Nanobody swaps against the Chloroflexineae response regulator receiver protein

Target, a response regulator receiver protein from Chloroflexineae (possibly one domain of it): MTTFDILLIEDSPSQALQFRLMLEQAGYRVQVAGTGMEGWRAASVLKPRMILLDIDLPGLDGFQVLSRLKRDRATKGTPVVMLTHRDHVSSVQRAIDLGADDYLFKDDAAVALLPVVEQAMALAQVAHA
Starting binder, a nanobody numbered sequentially along the chain: QVQLVESGGGSVQAGGSLRLSCAASGYTLSSANIGWFRQAPGKEREGVAALSRGGIVTYYADSVKGRFTVSLDNAKNTVYLQMNSLKPEDTALYYCAAREAYSGLLRNPASADYWGQGTQVTVSA

A model of the two together, with the target as the first chain:
Amino acid sequence: MTTFDILLIEDSPSQALQFRLMLEQAGYRVQVAGTGMEGWRAASVLKPRMILLDIDLPGLDGFQVLSRLKRDRATKGTPVVMLTHRDHVSSVQRAIDLGADDYLFKDDAAVALLPVVEQAMALAQVAHA
Amino acid sequence: QVQLVESGGGSVQAGGSLRLSCAASGYTLSSANIGWFRQAPGKEREGVAALSRGGIVTYYADSVKGRFTVSLDNAKNTVYLQMNSLKPEDTALYYCAAREAYSGLLRNPASADYWGQGTQVTVSA
Repeated sequence: MTTFDILLIEDSPSQALQFRLMLEQAGYRVQVAGTGMEGWRAASVLKPRMILLDIDLPGLDGFQVLSRLKRDRATKGTPVVMLTHRDHVSSVQRAIDLGADDYLFKDDAAVALLPVVEQAMALAQVAHA
Repeated sequence: QVQLVESGGGSVQAGGSLRLSCAASGYTLSSANIGWFRQAPGKEREGVAALSRGGIVTYYADSVKGRFTVSLDNAKNTVYLQMNSLKPEDTALYYCAAREAYSGLLRNPASADYWGQGTQVTVSA
């Protein structure tokens, strides 16, 4: 089974395509899940190197997905970067307190997406040093 | 010219406290993602605390949560790391670092744009 680099959990098809294209142009292999349930299951099976997780998801929301990922031994070591809107800053601190490794405001993606992803990838590798 | 200068390191016994300072010149810390890092002998440099732009989000490594607190004094353009309940394993050279402001936390040394020279913290048993 080929390990994907990035699991993107995002329910907006247009936003998911935008992020996917930016990441693939940088050389990352990306899998997209459109719901929290799909995302949680995909993280367990595909074992991505990192996860981009939208807070606003149908069904299991991003906080519920995050909590499950960080409590499960199979996924708790996988870096999770939260995607959110700038006006939801209190949600970011809550996510960090629940174990998220970083955050990205969606309106900042043109500048910040790749630097944030590169950091998350590097954090994943520290566990084996 | 950007300069970050750490101070406040020293020797303390286990259970003690220290406050590290990082004063900036040529750069406004409130506009940056700020990180505190440490490097123990024979180990890689690791992030211990981070403060996002504007001070709105904080992060702490699990090994220091509840014991360390990061804060920013905008008027003095200085970031602090308050270290309480120190343990021998906290012994390390401590660095402050800054990255150009955008989303996120400064947690990986490779992501930093600016570094201080470091200040030594030694915690004896």

Read every statement about binding here as a prediction drawn from modelled structures, since neither the structures nor the outcomes have been measured.

1. Comment on whether T58S + N108V favours or disfavours binding to the target. Residue 58 sits in the binder's CDR2 and residue 108 in its CDR3.
Result: It is predicted to favour binding, and this mutant becomes the baseline. At 58 little changes: the binder's backbone hydrogen-bonds to the target's Q93 with either residue. At 108 the backbone bond to the target's Q119 also stays, but where N108 touches only Q119, V108 reaches A122 and L123 as well. Valine's nonpolar side chain probably suits those two nonpolar neighbours better than asparagine's polar one, though the swaps are not tested apart.

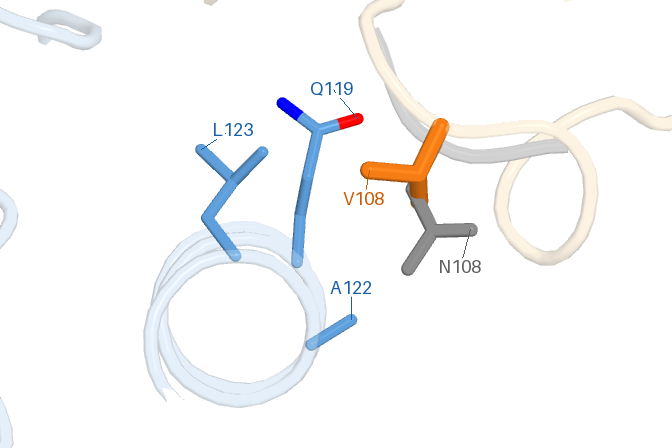
The swap N108V, with the old side chain in gray, the new one in orange and the target's Q119, A122 and L123 in blue. Only one of the repeated predictions is pictured each time, with dashes for its possible hydrogen bonds; the text follows the consensus of the predictions, so the two can differ.

2. Characterise the binding outcome of S103G + R107I + V108R, three swaps in the binder's CDR3.
Result: Severely impaired binding, by prediction, so the baseline stays. In the baseline, S103 hydrogen-bonds to the target's F105 backbone and to D108, R107 forms a salt bridge with D101, and V108 lies against Q119, A122 and L123. The model finds no reliable placement for the mutant, so its new contacts cannot be read. Uncharged isoleucine cannot keep the salt bridge to D101, which may contribute, but three swaps together leave the blame unassigned.

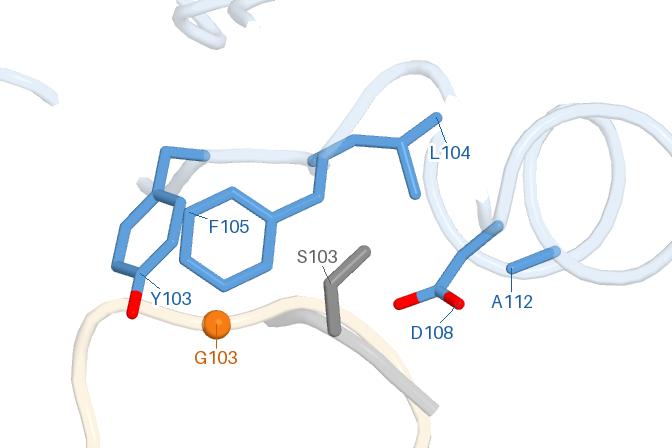
The swap S103G, drawn with the target's Y103, L104, F105, D108 and A112.

3. Does the G54D mutant enhance binding of the binder to the target? Residue 54 is in CDR2.
Result: No, binding is predicted to be about the same, and the baseline stays. Neither G54 nor D54 holds a steady contact with the target. Nearby, the binder's V57 gains a contact with the target's Q93 while S52 loses its hydrogen bond to Y103. A charged side chain seems tolerable here, probably because the position does not press on the target.

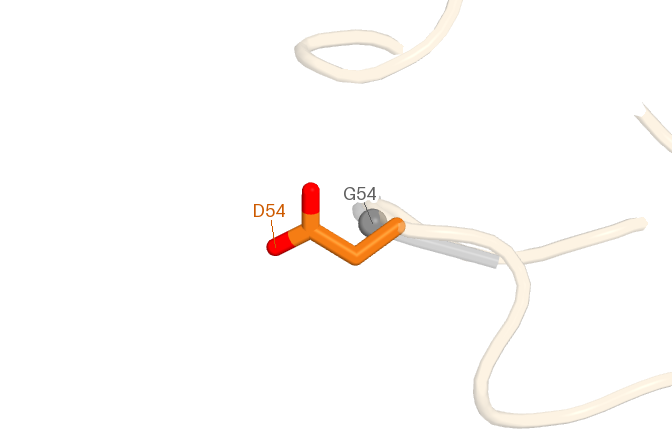
The swap G54D, with no target residue close enough to be drawn.

4. Would the binder bind better or worse after I56L, another CDR2 swap?
Result: Neither; the prediction is about level with the baseline, which stays. I56 rests against V89, on a helix of the target, and L56 does the same. Isoleucine and leucine are both nonpolar and equal in size, which probably explains why the exchange costs nothing and gains nothing.

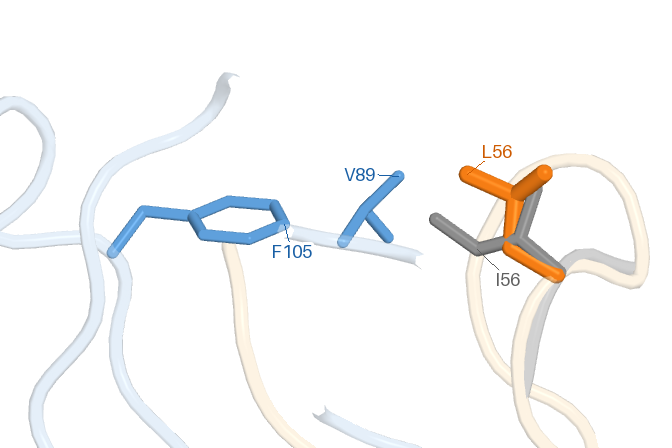
The swap I56L, drawn with the target's V89 and F105.

5. Assume S52V + R53Y were introduced, side by side in CDR2. Is binding to the target predicted to drop?
Result: Yes, and by a large margin, so the baseline stays. S52 hydrogen-bonds to the target's Y103 and also packs against it, while R53 has no steady contact to lose. The mutant has no dependable modelled pose. Valine has no hydroxyl and cannot replace the side-chain polarity of serine, a possible reason for the fall, but the effect of R53Y is not separated from it.

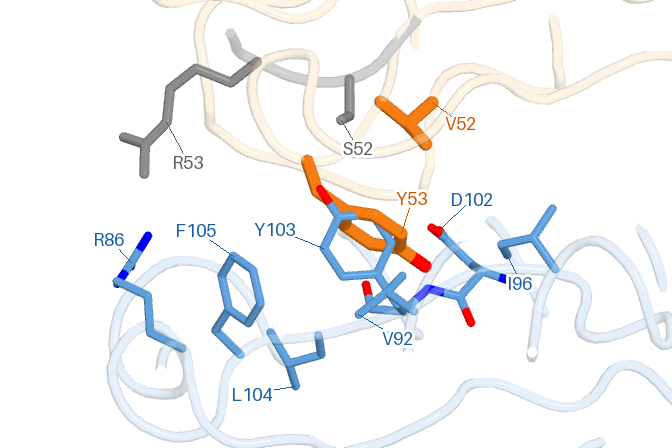
The swaps S52V and R53Y, with the mutant laid onto the earlier design's pose and the target's R86, V92, I96, D102, Y103, L104 and F105 drawn.

6. Comment on whether S58D + S103N + R107I favours or disfavours binding to the target. The first swap is in CDR2, the other two in CDR3.
Result: It is predicted to disfavour binding strongly, and the baseline stays. Before the swaps, S58 offers a backbone bond to the target's Q93, S103 bonds to F105 and D108, and R107 pairs with D101. Afterwards the model cannot place the binder with confidence. Asparagine is polar like serine but larger, so polarity alone may not satisfy position 103; still, R107I again removes a charge, and the three effects cannot be untangled.

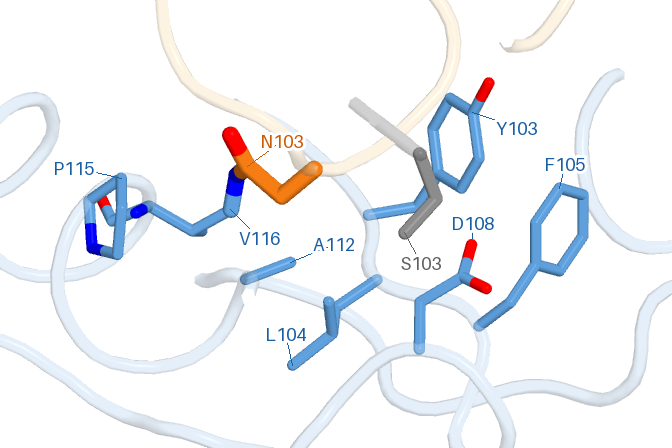
The swap S103N, drawn with the target's Y103, L104, F105, D108, A112, P115 and V116.

7. Characterise the binding outcome of S52T + R53L + V57A, all in CDR2.
Result: Binding is predicted to be badly impaired, and the baseline stays. S52 bonds to and packs against the target's Y103, V57 touches V92 and Y103, and R53 makes no steady contact. No trustworthy pose emerges for the mutant. Alanine is smaller than valine and offers less nonpolar surface to V92 and Y103, a plausible part of the loss, though S52T or R53L could matter as much.

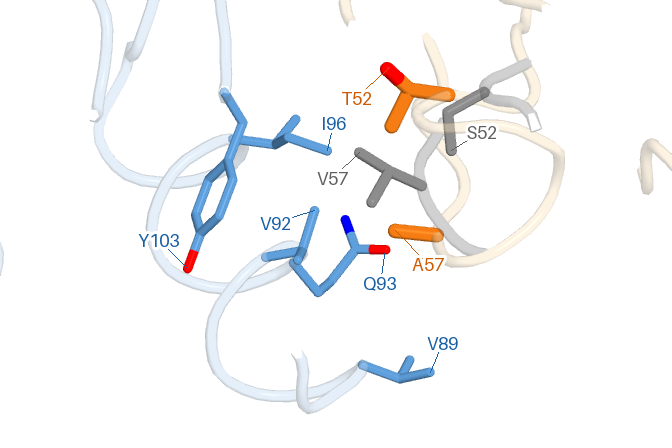
The swaps S52T and V57A, drawn with the target's V89, V92, Q93, I96 and Y103.

8. Does the S103R + L106Y + S111H mutant enhance binding of the binder to the target? All three residues are in CDR3.
Result: No, it is predicted to reduce binding greatly, and the baseline stays. S103 has its bonds to the target's F105 and D108, S111 hydrogen-bonds to Q119, and L106 makes only marginal contact with Q119. The mutant's placement is too uncertain to interpret. Arginine is much larger than serine and may not fit where S103 sits, but this group of swaps does not show which one does the harm.

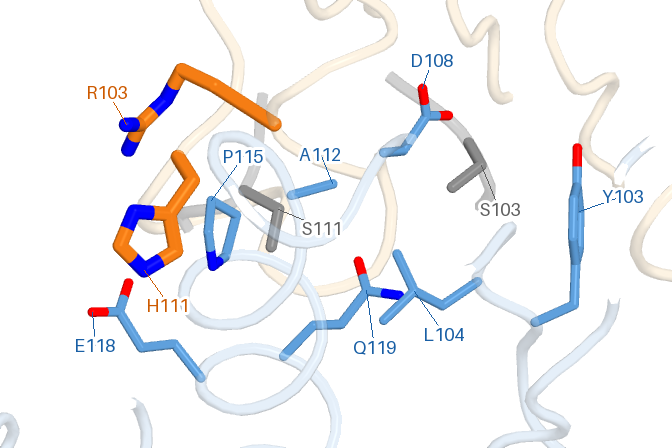
The swaps S103R and S111H, with the mutant laid onto the earlier design's pose and the target's Y103, L104, D108, A112, P115, E118 and Q119 drawn.

9. Would the binder bind better or worse after S58K + S103K + S111T, one swap in CDR2 and two in CDR3?
Result: Worse, by prediction, so the baseline stays. K58 keeps the backbone bond to the target's Q93, and T111 keeps the hydrogen bond to Q119 while also packing on it. The large change is at 103: serine's contacts with Y103, L104, F105 and D108 disappear, and lysine touches P115 instead. S52 also loses its bond to Y103. A long, charged side chain probably cannot stand in for a small serine, even with the acidic D108 nearby.

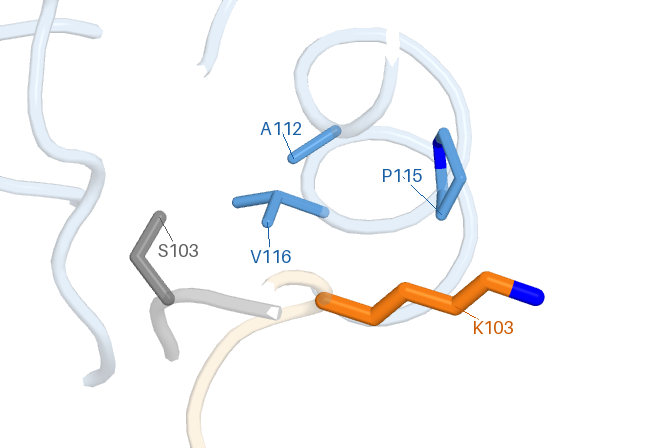
The swap S103K, with the old binder laid onto the new pose and the target's A112, P115 and V116 drawn.

10. Assume Y102L + S103N were introduced, neighbours in CDR3. Is binding to the target predicted to drop?
Result: Yes, predicted to drop a great deal; the baseline stays. Y102 packs against the target's V111 and A112, next to S103 with its bonds to F105 and D108. The mutant yields no pose firm enough to read. Leucine is nonpolar but lacks tyrosine's aromatic ring, which may weaken the packing, though S103N is an equally good suspect.

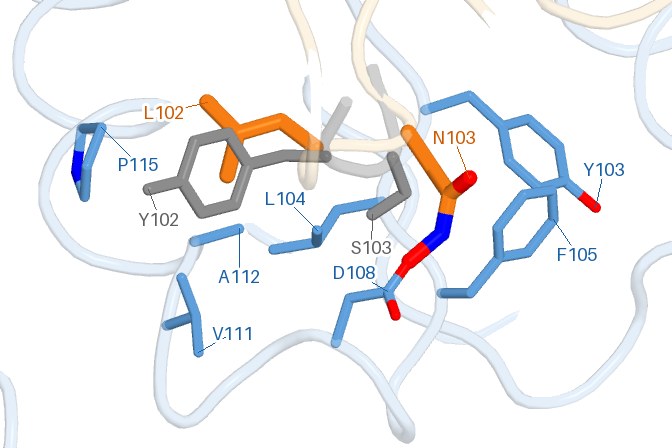
The swaps Y102L and S103N, drawn with the target's Y103, L104, F105, D108, V111, A112 and P115.

11. Comment on whether S103R, on its own in CDR3, favours or disfavours binding to the target.
Result: It is predicted to disfavour binding strongly, and the baseline stays. Here a single swap carries the whole effect. The bonds of S103 to the target's F105 and D108 vanish, R103 lies against P115 instead, the binder shifts on the target, and L105 loses its contact with I96. Arginine's size is the likely problem, since its positive charge might otherwise be expected to suit D108.

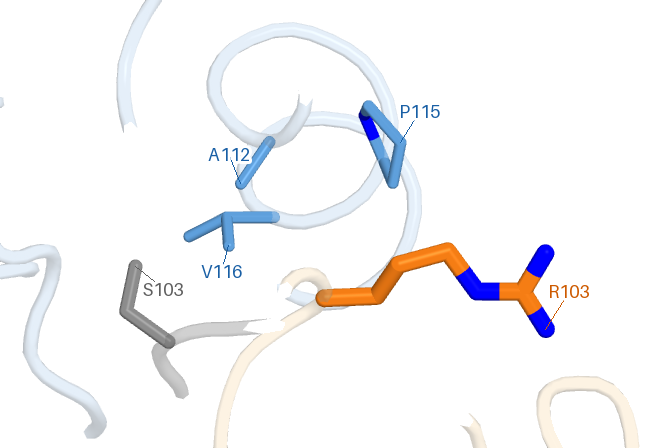
The swap S103R, with the old binder laid onto the new pose and the target's A112, P115 and V116 drawn.

12. Characterise the binding outcome of S52T, alone in CDR2.
Result: Severely impaired binding, by prediction; the baseline stays. S52 hydrogen-bonds to the target's Y103 and packs on it, and with T52 the model no longer gives a reliable pose. Threonine keeps the hydroxyl and adds only a methyl group, so the likely inference is that this spot has little room to spare.

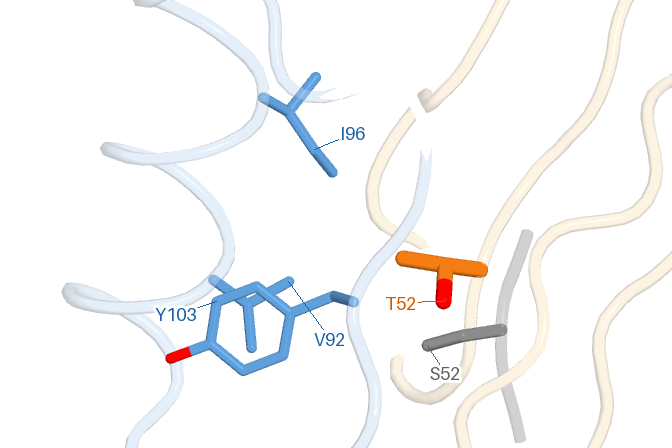
The swap S52T, drawn with the target's V92, I96 and Y103.

13. Does the I56L + V57I + S111Y mutant enhance binding of the binder to the target? Two swaps are in CDR2 and one is in CDR3.
Result: Yes, it is predicted to enhance binding, and it becomes the baseline. L56 stays on the target's V89. I57 keeps V92 and Y103 and adds Q93. Y111 packs on E118 and Q119 and bonds to the backbone of E118, where S111 only bonds to Q119. Two contacts are lost: the backbone bond from S103 to D108, and L105 against I96. The larger side chains at 57 and 111 probably pay for this; I56L alone is neutral in mutant 4.

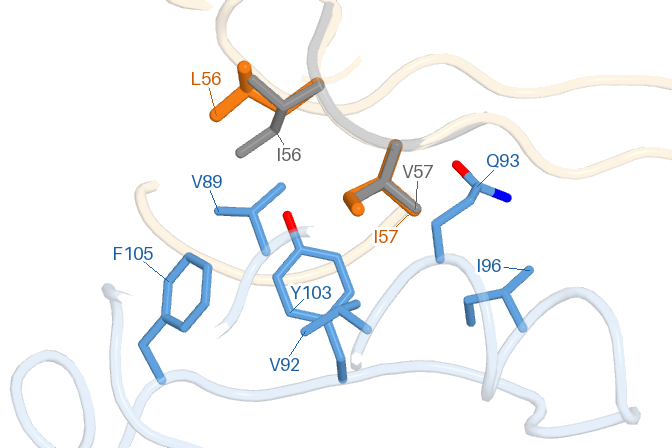
The swaps I56L and V57I, drawn with the target's V89, V92, Q93, I96, Y103 and F105.

14. Would the binder bind better or worse after N33A, a swap in CDR1?
Result: Better, by prediction, and this mutant becomes the baseline. Neither N33 nor A33 steadily touches the target, so direct contact does not explain the gain. Other binder residues do resettle: L56 reaches the target's F105, I57 reaches I96, and Y102 bonds to D102. In exchange, Y102 leaves V111, and S103 loses L104 and its bond to the F105 backbone. Why alanine prompts this is not clear from the contacts.

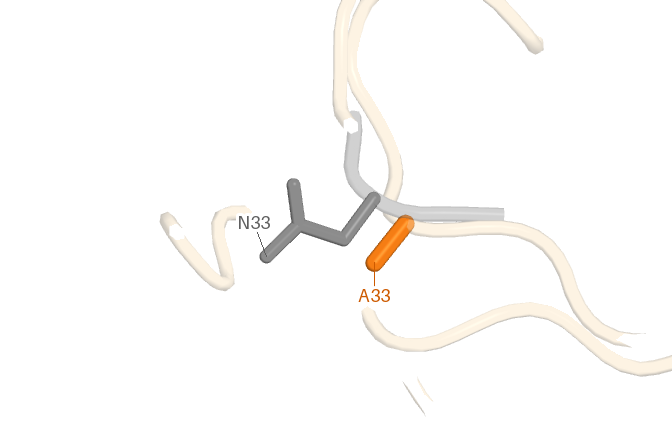
The swap N33A, with no target residue close enough to be drawn.

15. Assume S58L + Y111N were introduced, one swap in CDR2 and one in CDR3. Is binding to the target predicted to drop?
Result: Yes, predicted to drop, so the baseline stays. L58 keeps the backbone bond to the target's Q93. Y111 packs on E118, Q119 and A122, whereas N111 has only a hydrogen bond to Q119. Losing tyrosine's broad aromatic surface is the likelier cause, but S58L is not ruled out.

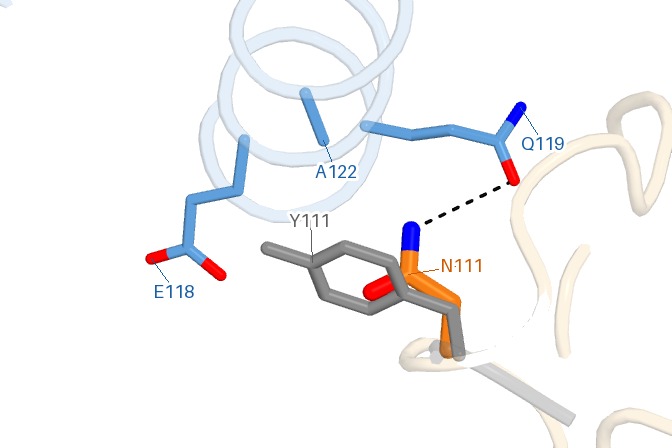
The swap Y111N, drawn with the target's E118, Q119 and A122.

The best design overall is mutant 14, which carries N33A, I56L, V57I, T58S, N108V and S111Y and is predicted to bind far better than the starting binder.

Sequence of the best design: QVQLVESGGGSVQAGGSLRLSCAASGYTLSSAAIGWFRQAPGKEREGVAALSRGGLISYYADSVKGRFTVSLDNAKNTVYLQMNSLKPEDTALYYCAAREAYSGLLRVPAYADYWGQGTQVTVSA

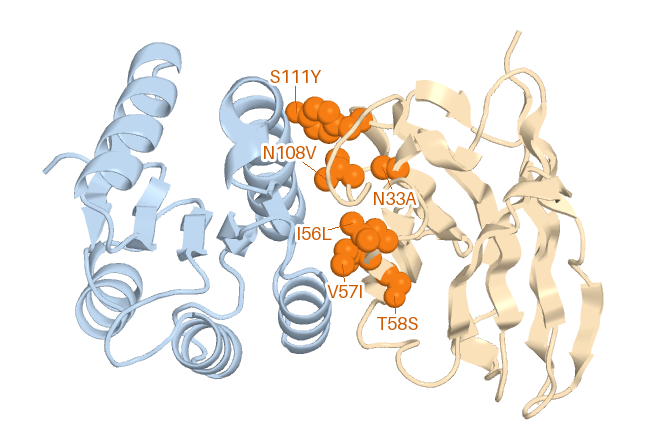
The whole complex, with the target in pale blue, the binder in pale orange and the side chains that differ from the start as orange spheres.

What this target wants from a binder

The predictions favour a binder that covers nonpolar helix surface on the target and keeps a few exact polar contacts. In CDR2, position 52 wants serine against the target's Y103: threonine fails there even alone, and valine fails in company. Position 56 takes leucine or isoleucine against V89. Position 57 appears to want a full-sized nonpolar side chain for V92, I96 and Y103; isoleucine arrives in a winning group, while alanine appears only beside the harmful S52T. Position 58 reaches Q93 through its backbone, and serine or threonine serves; aspartate, lysine and leucine appear only in losing groups, so their own cost is unknown.

In CDR3, position 103 is the strictest. Keep serine: arginine alone is strongly unfavourable, and glycine, asparagine and lysine all sit in losing groups. Its contacts do change as the design improves, so no single bond accounts for its value. Position 107 wants arginine, whose charge pairs with D101; isoleucine is tried only in failing groups. Position 102 probably wants tyrosine, which ends up touching P115 and V116 and bonding to D102. Position 108 suits a nonpolar side chain such as valine, beside A122 and L123, and position 111 favours tyrosine over E118, Q119 and A122, with smaller residues doing less well in mixed groups. Y59 and L105, never swapped, both meet I96 and are sensible to keep.

Away from direct contact, alanine at 33 helps for reasons the contacts leave open, and 54 tolerates aspartate. Above all, avoid bulk at 52 and 103, and do not expect an opposite charge nearby to rescue a side chain that is too large for its place.